# Nanobody mutations against a Pantoea HicB antitoxin

The target was a type II toxin-antitoxin system HicB family antitoxin from Pantoea.

Target sequence: MLYYGVVEIDHDKTASGYFPGITGCIFAGNDMREALQDAESALNAHFELMAEKGLSIPEANDIPDIDSGDYGESGLKVVMICVDIDITKYLGKSERINITMPHLLIEKIDRAVGQDSRYTSRSHFIAEAARKELSHR

Starting nanobody (VHH), numbered sequentially along the chain: QVQLVESGGGLVQAGGSLRLSCAASGSTFSILFDGWYRQAPGKERELVAAISKGGLVKYYADSVKGRFTISRDNAKNTVYLQMNSLKPEDTAVYYCAALAPGSSGLYWGQGTQVTVSS

Predicted complex (target, then binder):
């Protein structure tokens, strides 16, 4: 799932930022690359704690309203970042459901499961397909 | 190594104002992000406002937007929280926190009590 952050970059290349709508999720680094690594780590740690407490993982936050512009002689920049986090490990325990699918599609799924070690079952295949489709929305 | 000292807390009537200050000392490296957290009795500590090193990126919790203003004076290594239109719900211990380069965690101040009476 994509999460939008706001980052300030100083002329000495230090970077600092936060994720709007995700309370307490701040990050920083000595340069932009370090700050981005800290941002991903901070989101994962925040979501691990929320899942541990039984709280729902936030939906994608609002896109920040950034006033882009020249911030004077200091060379300060404000940029938006986007971090893609796999939230499926925080969604809680499995639930049994009943579904109906075309017979030939079921056979194709079962064949793919038998040929590809990434998938352990029909249910696993379907869950991964759903997650992938949701990530592209 | 980094010491954060809060000041400006106290008792105020509902609708009143307070200005919190957080002075940083004892460090030769830049503090990259500063924040004000608060903790009411029986509640978890929550981020109230935060400001970037250059002051261009600011965060406010929804509960304080339009009432609180965070600012900083880098020449004094001080961060301010101007709290206007205070409500009894704003009663808490307010903590200054700072994020420094290469740190895996926040530096915390000792906290300052803010009490808003109705």

Every structure and outcome here was computed, and none reflects a measured affinity.

## 1. G102T

G102T, in the binder's CDR3, was predicted to be neutral. Neither the starting design nor the variant could be placed reliably on the target, so no contacts could be assigned to either residue. The starting design remained the current lead.

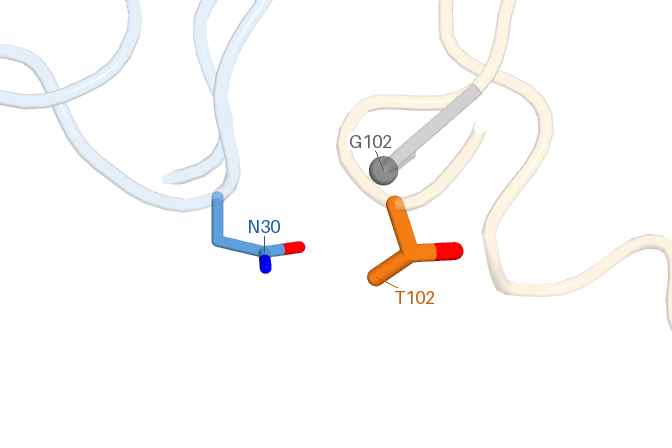
G102T near target Asn30, with the old side chain in gray, the new one in orange and the target in blue. Each close-up shows one of several predicted models, with close polar atoms joined by dashes; only those that persist from model to model count as bonds in the text.

## 2. P101N

The CDR3 mutation P101N scored level with the current lead and was set aside. Exchanging a rigid proline for a more flexible, polar asparagine left the binding mode unresolved.

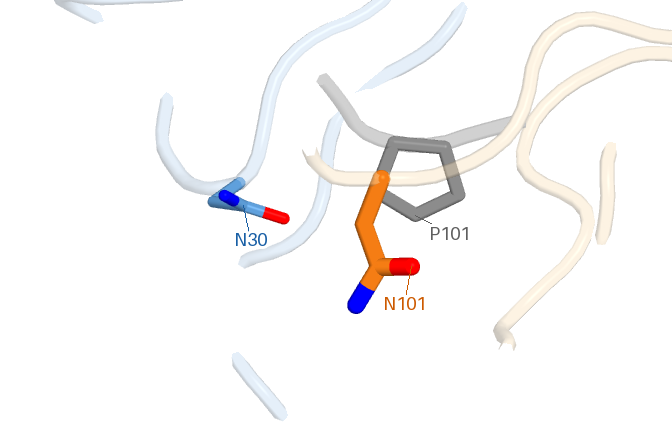
P101N with target Asn30.

## 3. G54I

G54I, in CDR2, was computed to be unfavorable and was dropped. With the docking still uncertain, contacts could not explain this. A β-branched isoleucine may have suited the loop poorly, since it allows fewer backbone conformations than glycine.

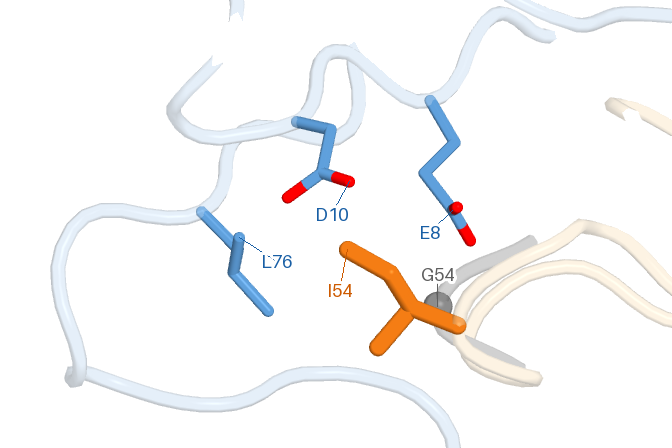
G54I with target Glu8, Asp10 and Leu76.

## 4. I31L and P101G

Together, I31L in CDR1 and P101G in CDR3 outperformed the starting design in silico, and the variant became the current lead. The nanobody now had a defined position on the target, although Leu31 made no consistent contact and Gly101 only grazed target Asn30. Glycine may have freed CDR3 to settle into a better shape, but the gain could not be assigned to either mutation alone.

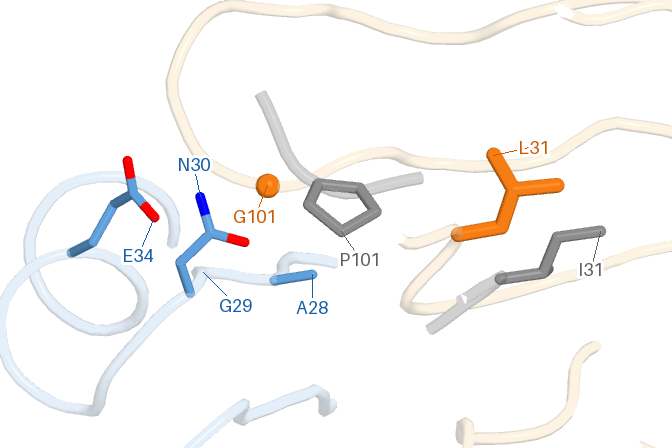
I31L and P101G with target Ala28, Gly29, Asn30 and Glu34.

## 5. Y59R and G102Y

Y59R in CDR2, paired with G102Y in CDR3, scored far below the current lead and was discarded. Binder Tyr59 had rested against target Tyr18, and Gly102 had made a backbone hydrogen bond to target Glu34. The variant no longer docked convincingly. Replacing an aromatic contact with a charge, crowding CDR3 with a ring, or both could have been responsible.

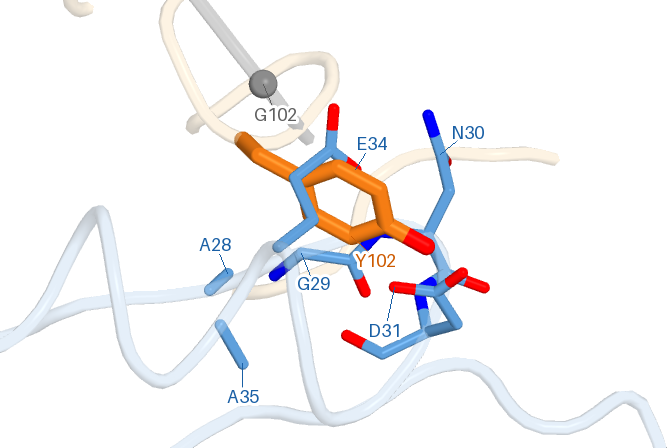
G102Y, overlaid on the earlier design's pose, with target residues including Asn30, Asp31 and Glu34.

## 6. F33M

F33M, in CDR1, came out ahead in the prediction and was carried forward. Like the phenylalanine, Met33 lay against target Ser16, Gly17 and Ile26. The new contact appeared in CDR2, where binder Lys53 gained a backbone hydrogen bond to target Ser16. A flexible methionine may have kept this patch covered while letting the neighboring loop sit closer than a rigid ring had allowed.

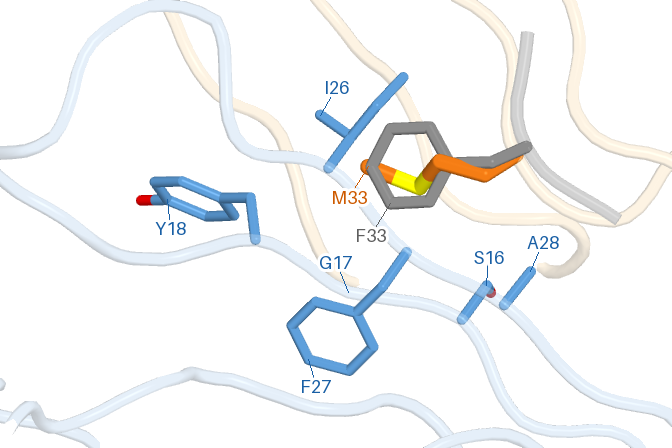
F33M among target Ser16, Gly17, Tyr18 and Ile26.

## 7. G101L

With G101L in CDR3, the design underperformed in silico, so Gly101 stayed. The glycine had only brushed target Asn30 and Glu34, whereas leucine pressed against Asn30. The added contact was evidently not enough, perhaps because a hydrocarbon side chain matched these polar neighbors poorly or because the loop needed glycine's flexibility.

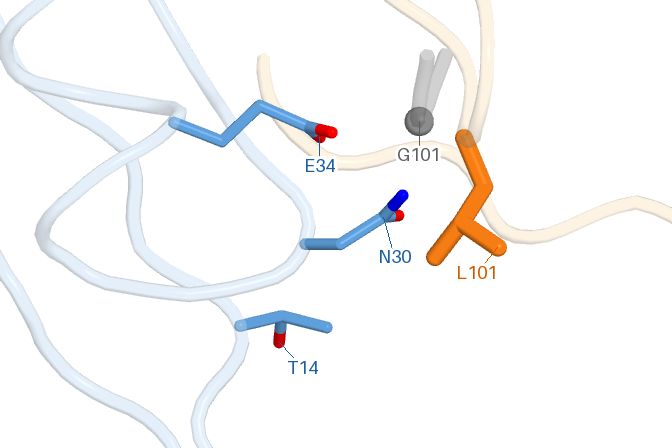
G101L with target Thr14, Asn30 and Glu34.

## 8. G55S and V57I

The CDR2 pair G55S and V57I left the prediction essentially unchanged and was not adopted. Ser55 kept glycine's backbone hydrogen bond to target Glu8. Ile57 retained valine's contacts with target Val6, Glu8 and Tyr18 while trading Val78 for Val7. The pair was probably tolerated because a backbone bond needs no particular side chain and isoleucine closely resembles valine.

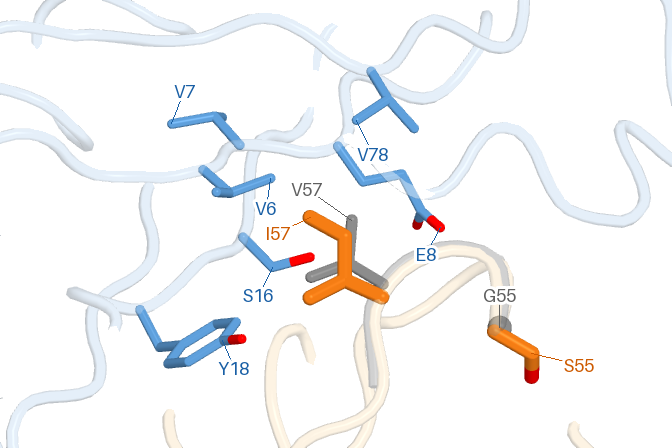
G55S and V57I with target Val6, Val7, Glu8, Tyr18 and Val78.

## 9. M33I

M33I, in CDR1, was predicted to be strongly deleterious, and methionine was retained. Isoleucine touched the same target residues, Ser16, Gly17 and Ile26, but binder Lys53 lost its backbone hydrogen bond to Ser16. Phenylalanine, methionine and isoleucine are all hydrophobic, so shape was the likelier distinction. Only the unbranched methionine seemed to fit this spot without disturbing CDR2.

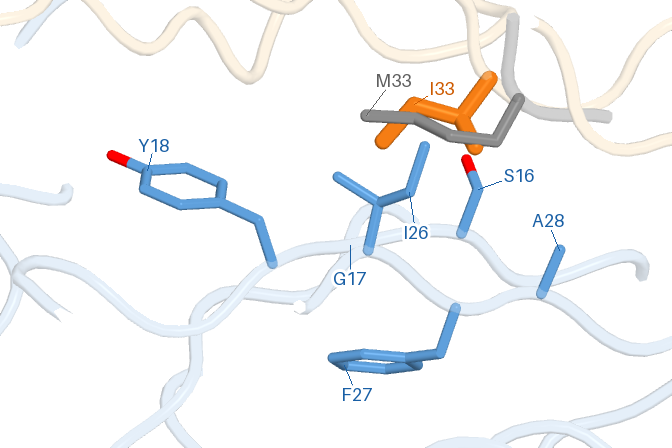
M33I among target Ser16, Gly17, Tyr18 and Ile26.

## 10. L32T and L99I

The combination of L32T in CDR1 and L99I in CDR3 came out behind in the prediction and was dropped. Thr32 preserved a backbone hydrogen bond to target Ser16 but gave up leucine's contacts with target Thr14, Ala28 and Gly29. Ile99 met target Ile26, Phe27 and Ala28, as Leu99 had. The visible change was at position 32, yet both mutations introduced β-branching, and either could have carried the cost.

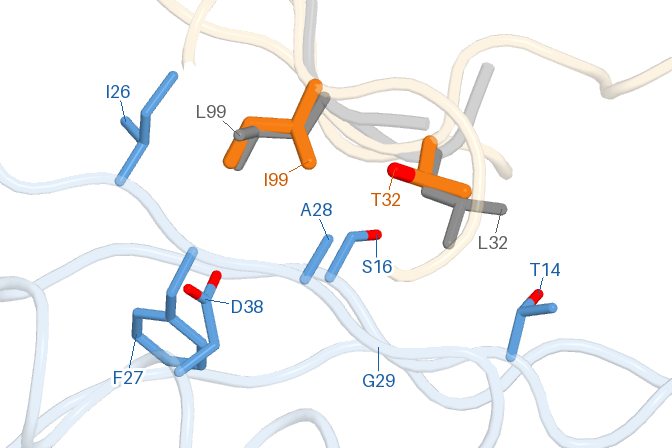
L32T and L99I with target Thr14, Ser16, Ile26, Phe27, Ala28 and Gly29.

## 11. K53R and S103L

K53R in CDR2 and S103L in CDR3 were computed to be neutral as a pair, and neither was kept. Arg53 preserved lysine's salt bridges to target Asp10 and Asp12 and its backbone hydrogen bond to Ser16. It no longer packed against Asp10, but added a hydrogen bond to target Thr14 and a backbone one to Glu8. Leu103 reached target Asp38, where serine had lacked a stable partner. Conserving the positive charge plausibly explained the tolerance, while the extra contacts brought no net gain.

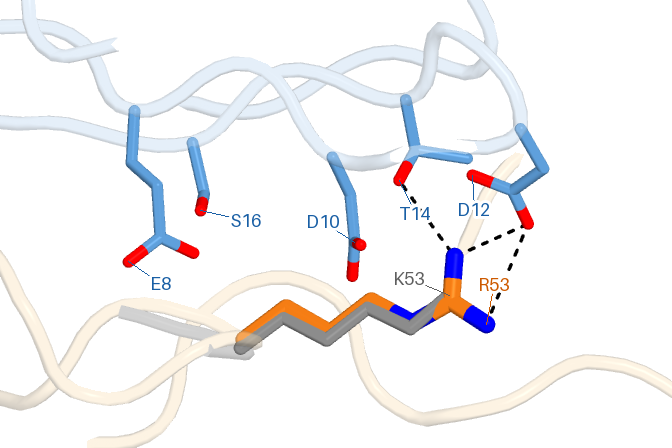
K53R with target Glu8, Asp10, Asp12, Thr14 and Ser16.

## 12. Y59R and G101R

Introducing Y59R in CDR2 and G101R in CDR3 was computed to be highly unfavorable, and the current lead stood. Tyr59 had leaned on target Tyr18, and Gly101 had skimmed target Asn30 and Glu34; with two arginines, no dependable complex emerged. Both variants containing Y59R had now fared badly, which suggested that the aromatic contact mattered, although each also carried a bulky replacement for a CDR3 glycine.

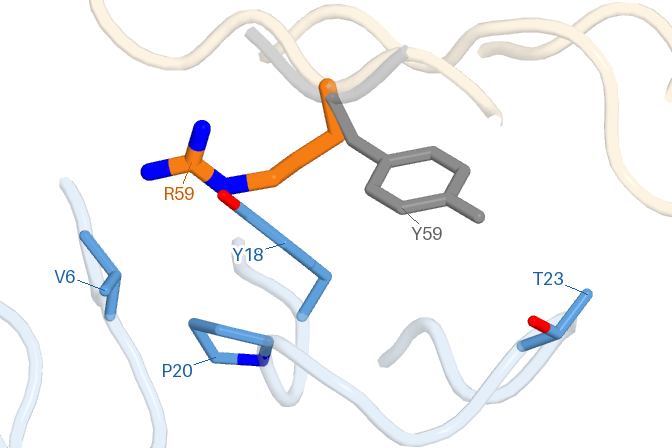
Y59R, overlaid on the earlier design's pose, with target Val6, Tyr18, Pro20 and Thr23.

## 13. S52D and L106N

S52D in CDR2 with L106N in CDR3 fell far behind in the prediction and was rejected. Ser52 had nestled against target Glu8 and hydrogen-bonded to it, while Leu106 had contacted target Ile26. The variant's placement was too uncertain to interpret. Aspartate could have repelled Glu8, and a polar asparagine would be a poor partner for Ile26, but the two effects were not separated.

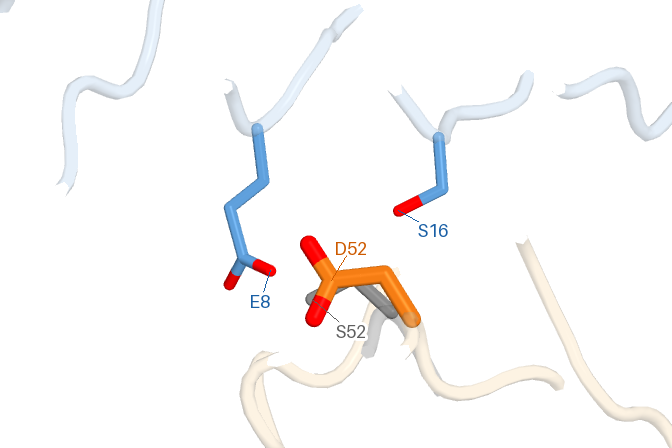
S52D, overlaid on the earlier design's pose, with target Glu8 and Ser16.

## 14. K53Y and S103N

A variant carrying K53Y in CDR2 and S103N in CDR3 underperformed by a wide margin in silico and was discarded. It had no credible docked arrangement. Binder Lys53 had formed salt bridges with target Asp10 and Asp12 and a backbone hydrogen bond to Ser16, whereas Ser103 had made no lasting contact. Losing the positive charge was the likelier cause, consistent with the tolerance of arginine in step 11, though a cost from Asn103 could not be excluded.

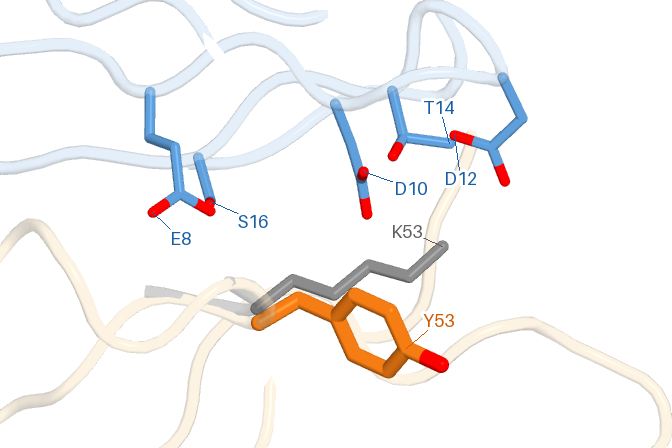
K53Y, overlaid on the earlier design's pose, with target Glu8, Asp10, Asp12 and Ser16.

## 15. G101Y

G101Y, in CDR3, scored below the current lead and was not retained. Tyrosine replaced glycine's glancing contacts at target Asn30 and Glu34 with packing against Asn30, just as leucine had. An aromatic and an aliphatic side chain had given the same result, pointing to a need for small size or backbone freedom here.

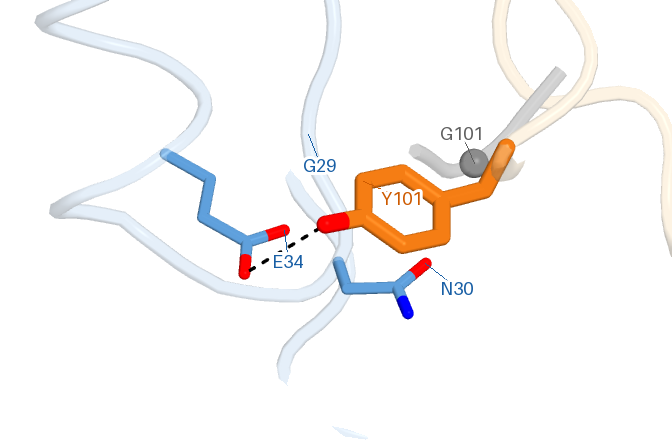
G101Y with target Gly29, Asn30 and Glu34.

## 16. L32S and G101H

L32S in CDR1 and G101H in CDR3 were jointly predicted to be severely deleterious, leaving the current lead in place. Ser32 kept the backbone hydrogen bond to target Ser16 but lost leucine's contacts with Thr14, Ala28 and Gly29. His101 packed against target Asn30 and hydrogen-bonded to it, while binder Lys53 stopped packing against target Asp10. Steps 7 and 15 made the loss of Gly101 a reasonable suspect, but serine's share remained unknown.

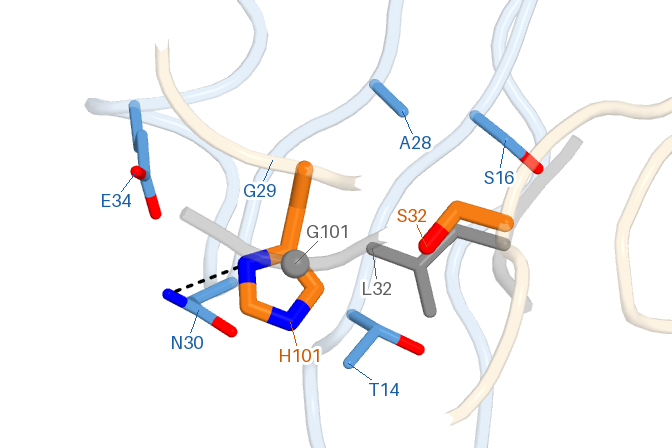
L32S and G101H with target Thr14, Ser16, Ala28, Gly29, Asn30 and Glu34.

## 17. L32G

L32G, in CDR1, was predicted to be beneficial and joined the current lead. Leu32 had packed against target Thr14, Ala28 and Gly29 and made a backbone hydrogen bond to Ser16; glycine only grazed Ser16 and Ala28. Binder Leu31, however, now settled onto target Ala28, Gly29 and Asn30. Glycine may have let CDR1 rearrange so that the neighboring leucine took over the patch, a gain not seen with threonine or serine. Binder Lys53 lost its salt bridge to target Asp10 and its backbone hydrogen bond to Ser16, so neither was indispensable.

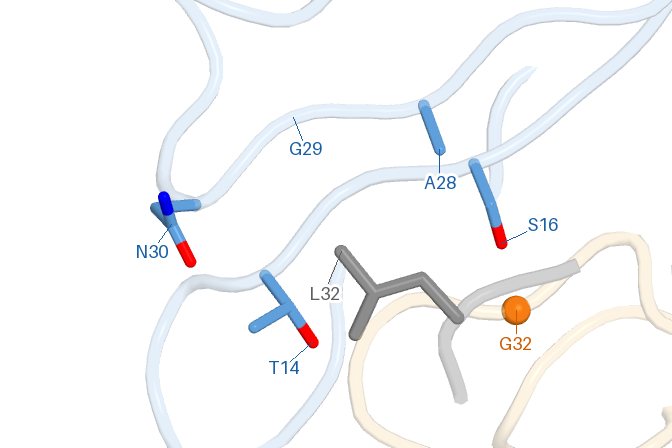
L32G with target Thr14, Ser16, Ala28, Gly29 and Asn30.

## The final design

The best design came from step 17 and carried I31L, L32G, F33M and P101G. It scored far above the start, and its interface was predicted with moderate confidence.

Final sequence: QVQLVESGGGLVQAGGSLRLSCAASGSTFSLGMDGWYRQAPGKERELVAAISKGGLVKYYADSVKGRFTISRDNAKNTVYLQMNSLKPEDTAVYYCAALAGGSSGLYWGQGTQVTVSS

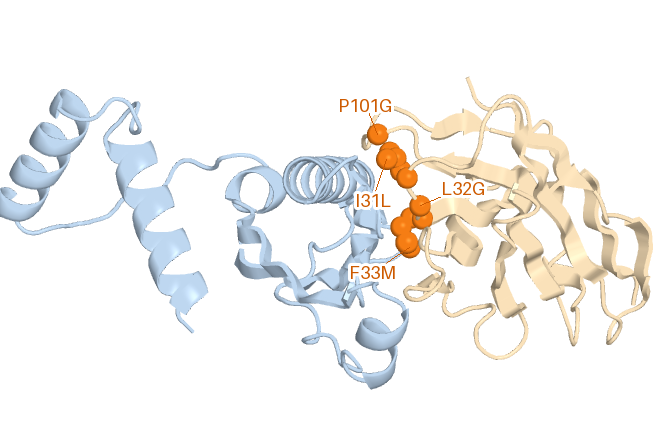
The whole final complex, with the target in pale blue, the binder in pale orange and the side chains that differ from the start as orange spheres.

## What this target wants from a binder

The predictions favored a CDR2 laid along the target strand around Glu8, which received backbone hydrogen bonds from binder Lys53, Gly54, Gly55 and Leu56. A small hydrogen-bonding serine at position 52 suited that glutamate, and a positive side chain at 53 suited target Asp10 and Asp12. Hydrophobic residues followed: Leu56 against target Tyr71, Leu76 and Val78, Val57 against Val6, Tyr18 and Val78, and the aromatic Tyr59 against Tyr18 and Gly24.

Around target Ile26, the models favored nonpolar cover from binder Met33, Leu99 and framework Leu47, with flexible methionine preferred over phenylalanine or isoleucine at 33. Glycine was preferred at 32, where it appeared to let Leu31 reach target Ala28 through Asn30, and at 101. Binder Glu44 added a salt bridge to the target's own Lys53, and Ser103 a backbone hydrogen bond to target Asp38.

Single mutations argued against isoleucine at binder positions 33 and 54 and against bulky side chains at 101, even when these added contacts. Less certainly, because they were tried only in pairs, the predictions disfavored an acid at 52, loss of the positive charge at 53 and arginine in place of Tyr59.